Student: The target is bacterial glutaredoxin arsenate reductase: MHLAVDSTVRRPEIKCAGKPKVAFVCVHNSCRSQIAEALGRRLASDVFESYSAGTELKDHINPDAVRLMKQVYGIDMEQTQRSKLISDIPAPDVVVLMGCNVSCPNLAGQYTEDWGLDDPSGRSDEVFLDTIRQIEEKVIQLKRKLS

The starting minibinder is: DPMIDFHREQIVETRRLGREALKTPKNPRLIRKRFRKRLELYARILREEMRDDRAYRRAAGLPQ

All structures and outcomes here are computed predictions, and real binding may differ.

What comes of leucine in place of Ile45, in the binder's second helix?

Tutor: Ile45 rests against target Ile140. This candidate is predicted to bind far more tightly and becomes the running best. Leucine meets the same residue, while binder Phe6 gains target Ile140 and Lys143, so the different branching may seat both helices better.

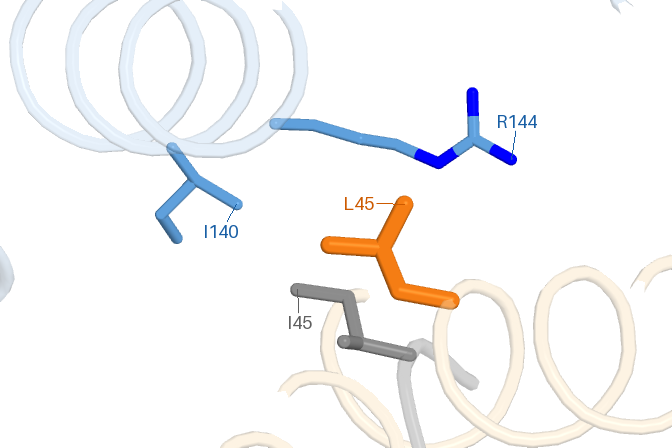
Leucine in place of Ile45 near target Ile140 and Arg144, with the old side chain gray, the new orange and the target's residues blue. Dashes in these pictures mark polar contacts in a single prediction; the discussion ignores those that don't recur across predictions.

Student: And tryptophan in place of Glu49, a turn along?

Tutor: Glu49 forms a salt bridge with target Arg144. The modelled interface deteriorates sharply. Tryptophan still touches the arginine but cannot pair with its charge, the likely cost.

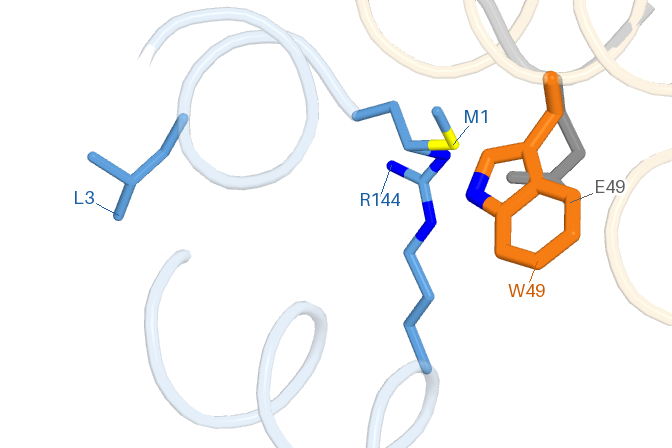
Tryptophan in place of Glu49, near target Arg144.

Student: What about methionine in place of Leu41 and arginine in place of Tyr56, on that same helix?

Tutor: Leu41 touches target Glu137, and Tyr56 target Val5. The pair is predicted to boost binding and is carried forward. Flexible Met41 spans target Glu136 and Glu137, perhaps outweighing repulsion between binder Arg56 and target Arg144, though neither edit is tested alone.

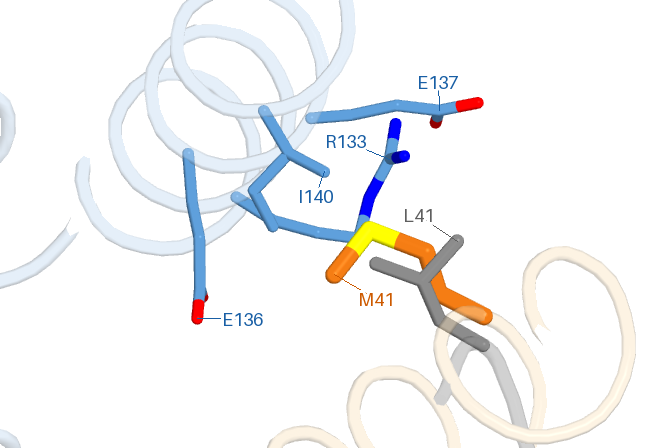
Methionine in place of Leu41, near target Glu136 and Glu137.

Student: How does phenylalanine in place of Arg38 fare?

Tutor: Arg38 hydrogen-bonds to the target's Val72 backbone, lies against its Tyr73 and pairs with its Glu136. The candidate is predicted to bind more weakly. The ring contacts target Val72, Arg133 and Glu136, but apparently cannot make up for the polar bonds.

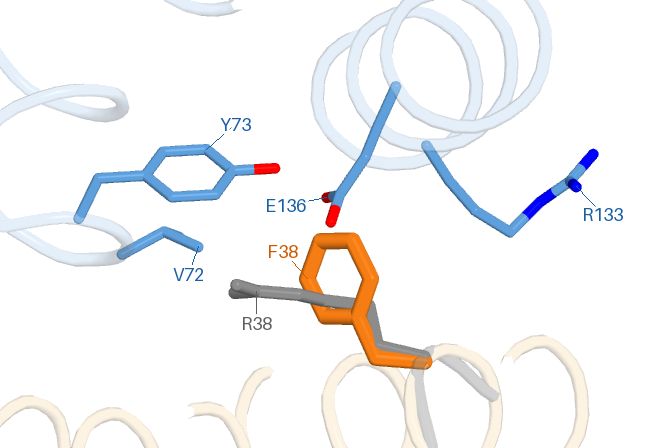
Phenylalanine in place of Arg38, near target Val72, Tyr73 and Glu136.

Student: In the first helix, what about leucine in place of Met3?

Tutor: Met3 lies along target Lys143 and Arg144. The modelled interface is about as good as before, and methionine stays. Leucine touches both too, suggesting either can cover their hydrocarbon stems.

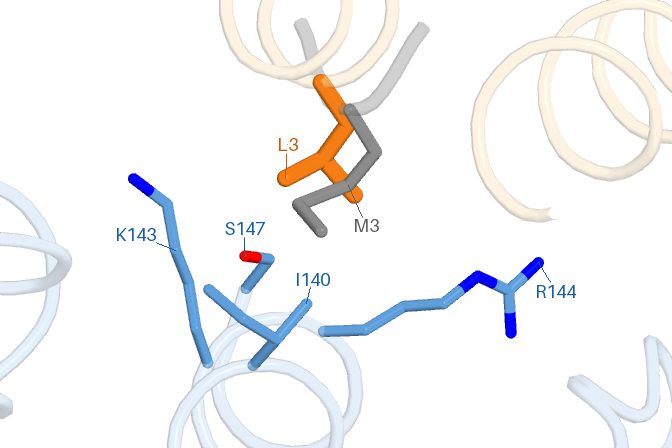
Leucine in place of Met3, near target Lys143 and Arg144.

Student: Suppose we have aspartate in place of both Phe6 and Ile31, tyrosine in place of Arg34 and glutamine in place of Met41?

Tutor: On the target, Phe6 covers Leu43, Ile140 and Lys143; Ile31 meets Gln71; Arg34 meets Leu129 and Asp130; and Met41 spans Glu136 and Glu137. Together the edits are predicted to diminish binding. The binder shifts, with new polar bonds to target Lys143, Gln71 and Arg133. Lost hydrophobic contact may be responsible, but no single edit can be blamed.

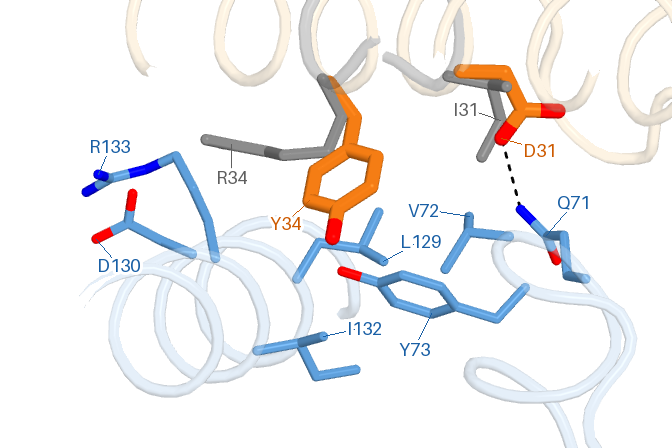
Tyrosine in place of Arg34 and aspartate in place of Ile31, near target Gln71, Leu129 and Arg133.

Student: What does phenylalanine in place of Leu17 do?

Tutor: Leu17, in the first helix, touches target Tyr73. The modelled interface deteriorates. The ring also reaches target Val72 and Gly74, while binder Ala21 loses target Gln71, so its bulk may displace a neighbour.

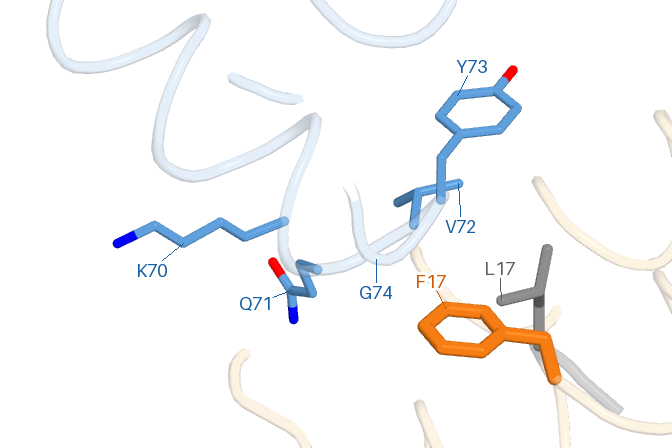
Phenylalanine in place of Leu17, near target Val72, Tyr73 and Gly74.

Student: And methionine in place of Phe35 with lysine in place of Met41?

Tutor: Phe35 sits on target Val72, and Met41 on target Glu136 and Glu137. This candidate is predicted to bind far more weakly. Lysine might seem suited to glutamates, but the binder cannot be placed reliably, so contacts offer no explanation.

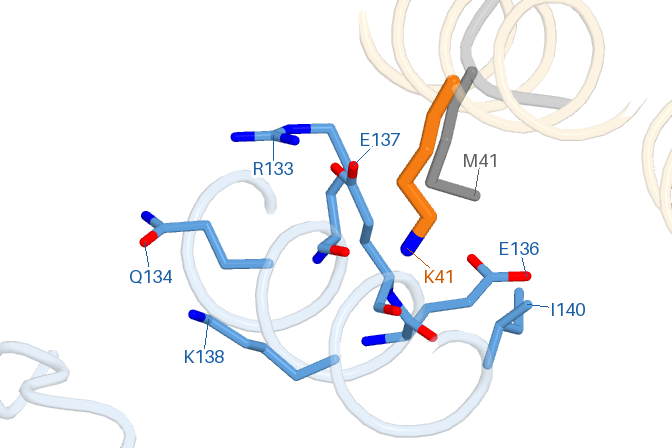
Lysine in place of Met41, overlaid on the earlier pose near target Glu136 and Glu137.

Student: What about tyrosine in place of Glu49?

Tutor: Glu49 pairs with target Arg144. The edit is predicted to diminish binding greatly. Like tryptophan, tyrosine keeps the contact without the salt bridge, which again points to charge.

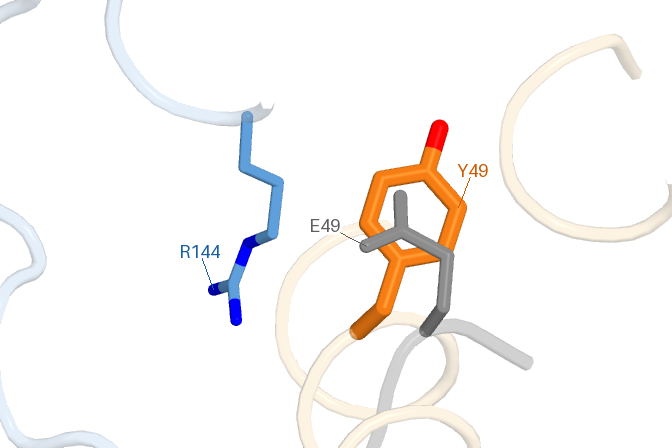
Tyrosine in place of Glu49, near target Arg144.

Student: How about aspartate in place of Met3 and arginine in place of Ala60?

Tutor: Met3 leans on target Lys143 and Arg144, while Ala60, late in the second helix, has no stable partner. The modelled interface deteriorates badly. Neither new residue holds on to the target, and binder Phe6 loses target Ile140 and Lys143. Position 3 may need a hydrophobic chain, though Arg60 could contribute.

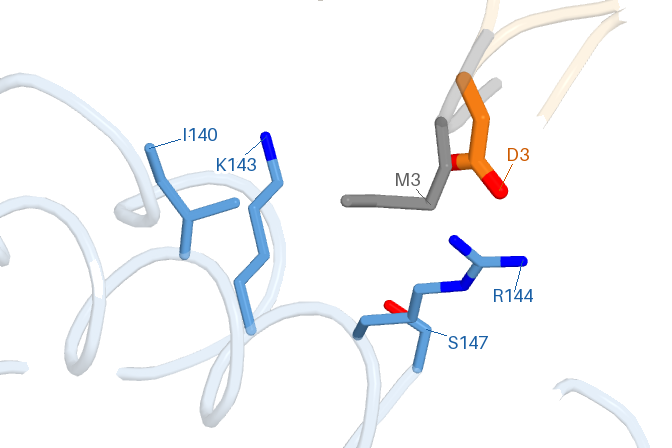
Aspartate in place of Met3, near target Lys143 and Arg144.

Student: What happens with glutamine in place of both Phe6 and Arg38?

Tutor: Phe6 covers target Leu43, Ile140 and Lys143, and Arg38 engages target Val72, Tyr73 and Glu136. Predicted binding hardly changes, so the running best stands. Gln6 hydrogen-bonds to the target's Lys143 and Leu43 backbone, and Gln38 to its Glu136, which may offset the losses.

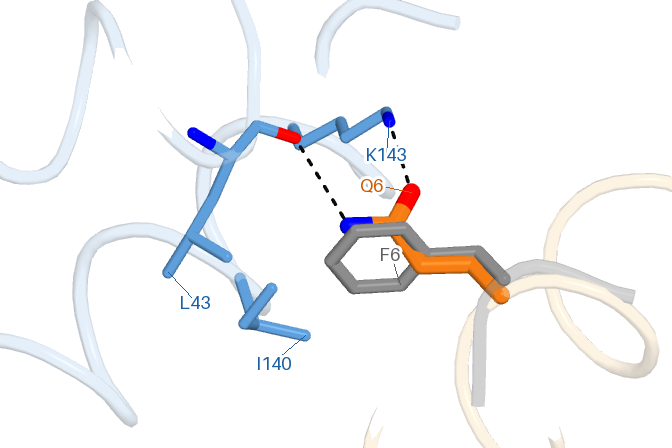
Glutamine in place of Phe6, near target Leu43, Ile140 and Lys143.

Student: And serine in place of Ile31?

Tutor: Ile31, early in the second helix, presses against target Gln71. The candidate is predicted to bind much more weakly. Serine makes no lasting contact, and binder Leu17, Ala21 and Leu30 each lose a partner, suggesting that isoleucine steadies this whole end.

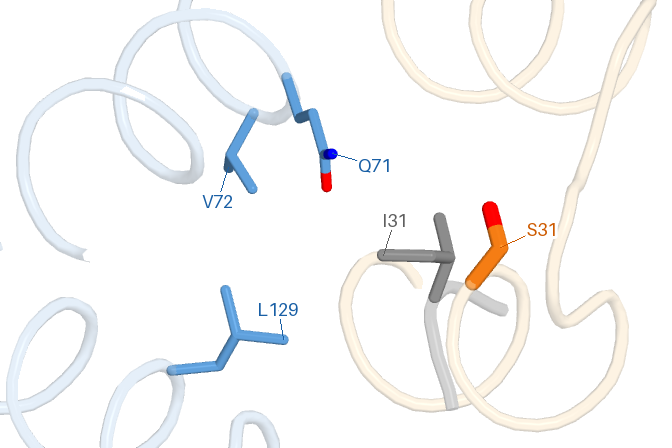
Serine in place of Ile31, near target Gln71 and Val72.

Student: What about leucine in place of Tyr42, midway along that helix?

Tutor: Tyr42 touches target Ile140 and hydrogen-bonds to target Glu136. The modelled interface improves, giving a new running best. Leucine only grazes those residues, but binder Arg38 gains a hydrogen bond to target Tyr73 and contact with target Arg133. The smaller side chain may give it room to settle.

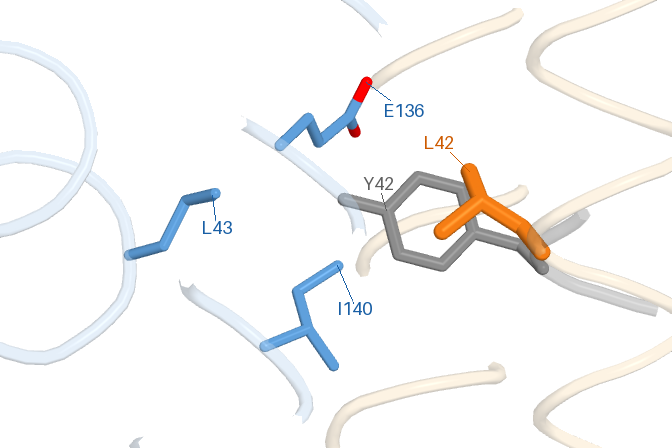
Leucine in place of Tyr42, near target Glu136 and Ile140.

Student: How does leucine in place of Ala55 compare?

Tutor: Ala55 just brushes target Ser7. Predicted binding is much the same, and alanine stays. Leucine finds no regular partner, probably because it lies at the interface's edge.

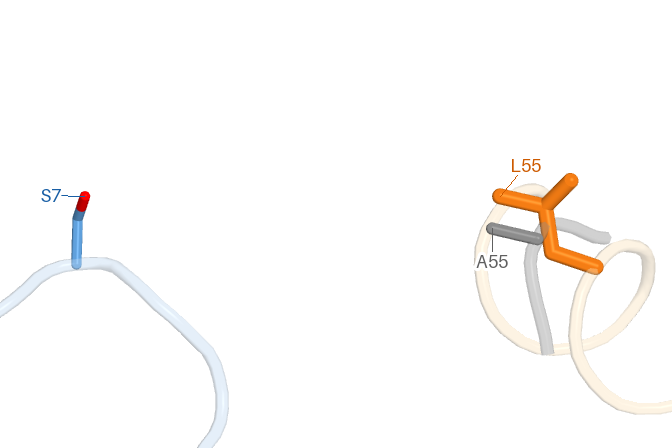
Leucine in place of Ala55, near target Ser7.

Student: And tyrosine in place of Lys33?

Tutor: Lys33 forms a salt bridge with target Glu126. The modelled interface holds level, and the edit is not kept. Tyrosine makes no consistent contact, so this bridge seems dispensable.

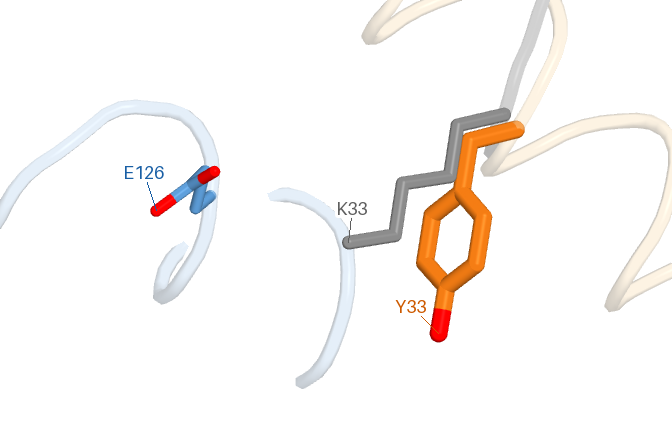
Tyrosine in place of Lys33, near target Glu126.

Student: What about phenylalanine in place of Leu17, alanine in place of Pro25, asparagine in place of Arg34 and tyrosine in place of Arg44?

Tutor: Leu17 touches target Tyr73, and Pro25, in the loop, skims target Gln71. Arg34 and Arg44 pair with target Asp130 and Glu137 respectively, but both sit near the target's positive Arg133. The combination is predicted to boost binding, and all four edits are kept. Asn34 hydrogen-bonds to that arginine, Phe17 spreads over target Val72 to Gly74, and Ala25 and Tyr44 make little or no contact. Reduced repulsion is a plausible reason, since Phe17 alone was unfavorable earlier, but the credit cannot be assigned.

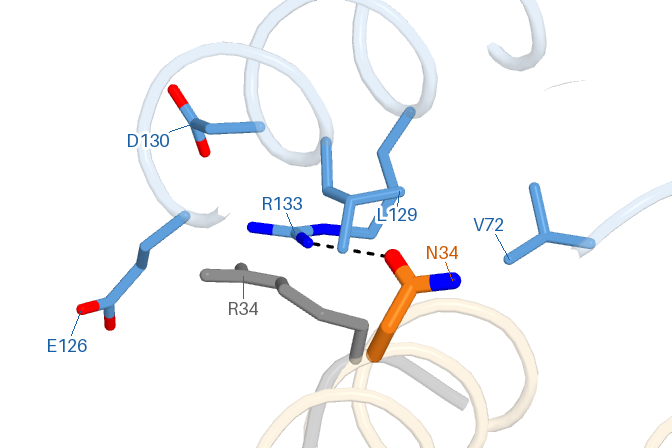
Asparagine in place of Arg34, near target Leu129, Asp130 and Arg133.

Student: What follows from tyrosine in place of Phe6 and tryptophan in place of Leu30?

Tutor: Phe6 sits among target Leu43, Ile140 and Lys143, and Leu30 against target Asp125, Glu126 and Leu129. The candidate is predicted to bind far more weakly. Either larger residue might crowd its site, but the binder's placement is too uncertain to tell.

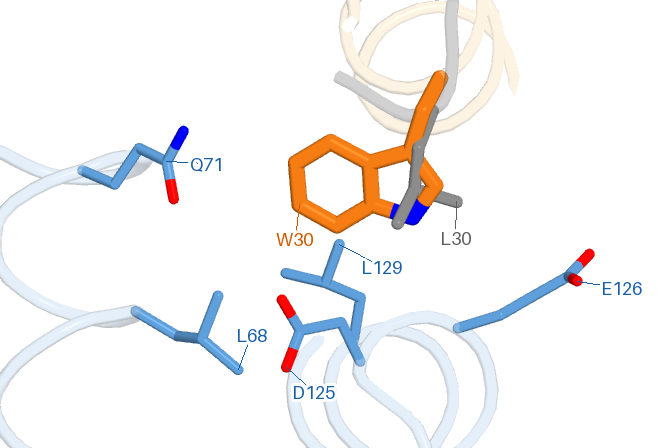
Tryptophan in place of Leu30, overlaid on the earlier pose near target Asp125, Glu126 and Leu129.

Student: And glycine in place of Lys37?

Tutor: Lys37 lies against target Arg133 despite their like charges. The modelled interface is essentially no better or worse, so lysine stays. Glycine scarcely reaches that arginine, and binder Asn34 loses its bond to it, perhaps cancelling any relief from repulsion.

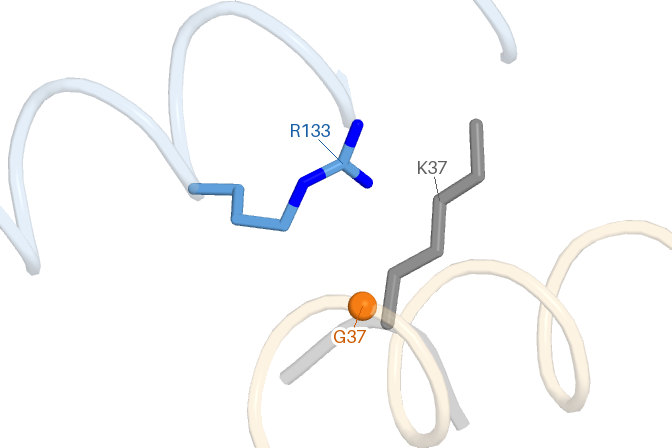
Glycine in place of Lys37, near target Arg133.

Student: Which design is best overall?

Tutor: It carries Phe17, Ala25, Asn34, Met41, Leu42, Tyr44, Leu45 and Arg56, and is predicted to bind far more tightly than the start, with a confidently modelled interface: DPMIDFHREQIVETRRFGREALKTAKNPRLIRKNFRKRLEMLAYLLREEMRDDRARRRAAGLPQ

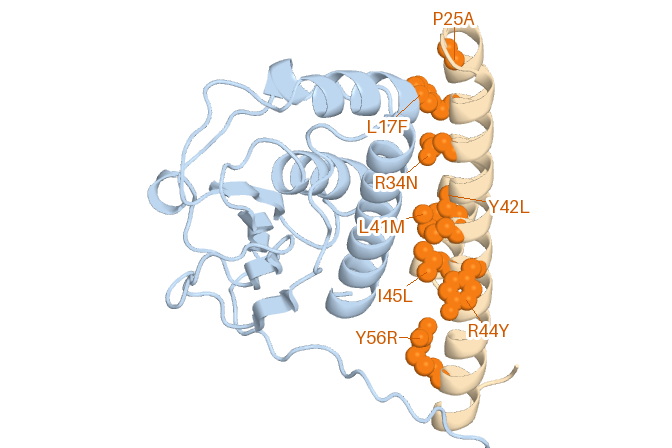
The final complex, with the target pale blue, the binder pale orange and side chains that differ from the start as orange spheres.

Student: So what does this target want from a binder?

Tutor: The predictions favor hydrophobic contact in two areas. In one, binder Leu45 meets target Ile140, and methionine or leucine at position 3 covers target Lys143 and Arg144. Binder Phe6 lies alongside, although glutamine there is tolerated together with Gln38. In the other, binder Ile31, Phe35 and Leu30 meet target Gln71, Val72 and Leu129 respectively. Between them, binder Met41 spans target Glu136 and Glu137.

Among polar residues, they favor glutamate at 49 for target Arg144, a hydrogen-bond donor at 38 for target Glu136, and possibly less positive charge around target Arg133. They disfavor aromatic rings at 38 and 49 and serine at 31. Aspartate at 3, methionine at 35, lysine at 41 and larger residues at 6 and 30 are also suspect, though each appears only in combination.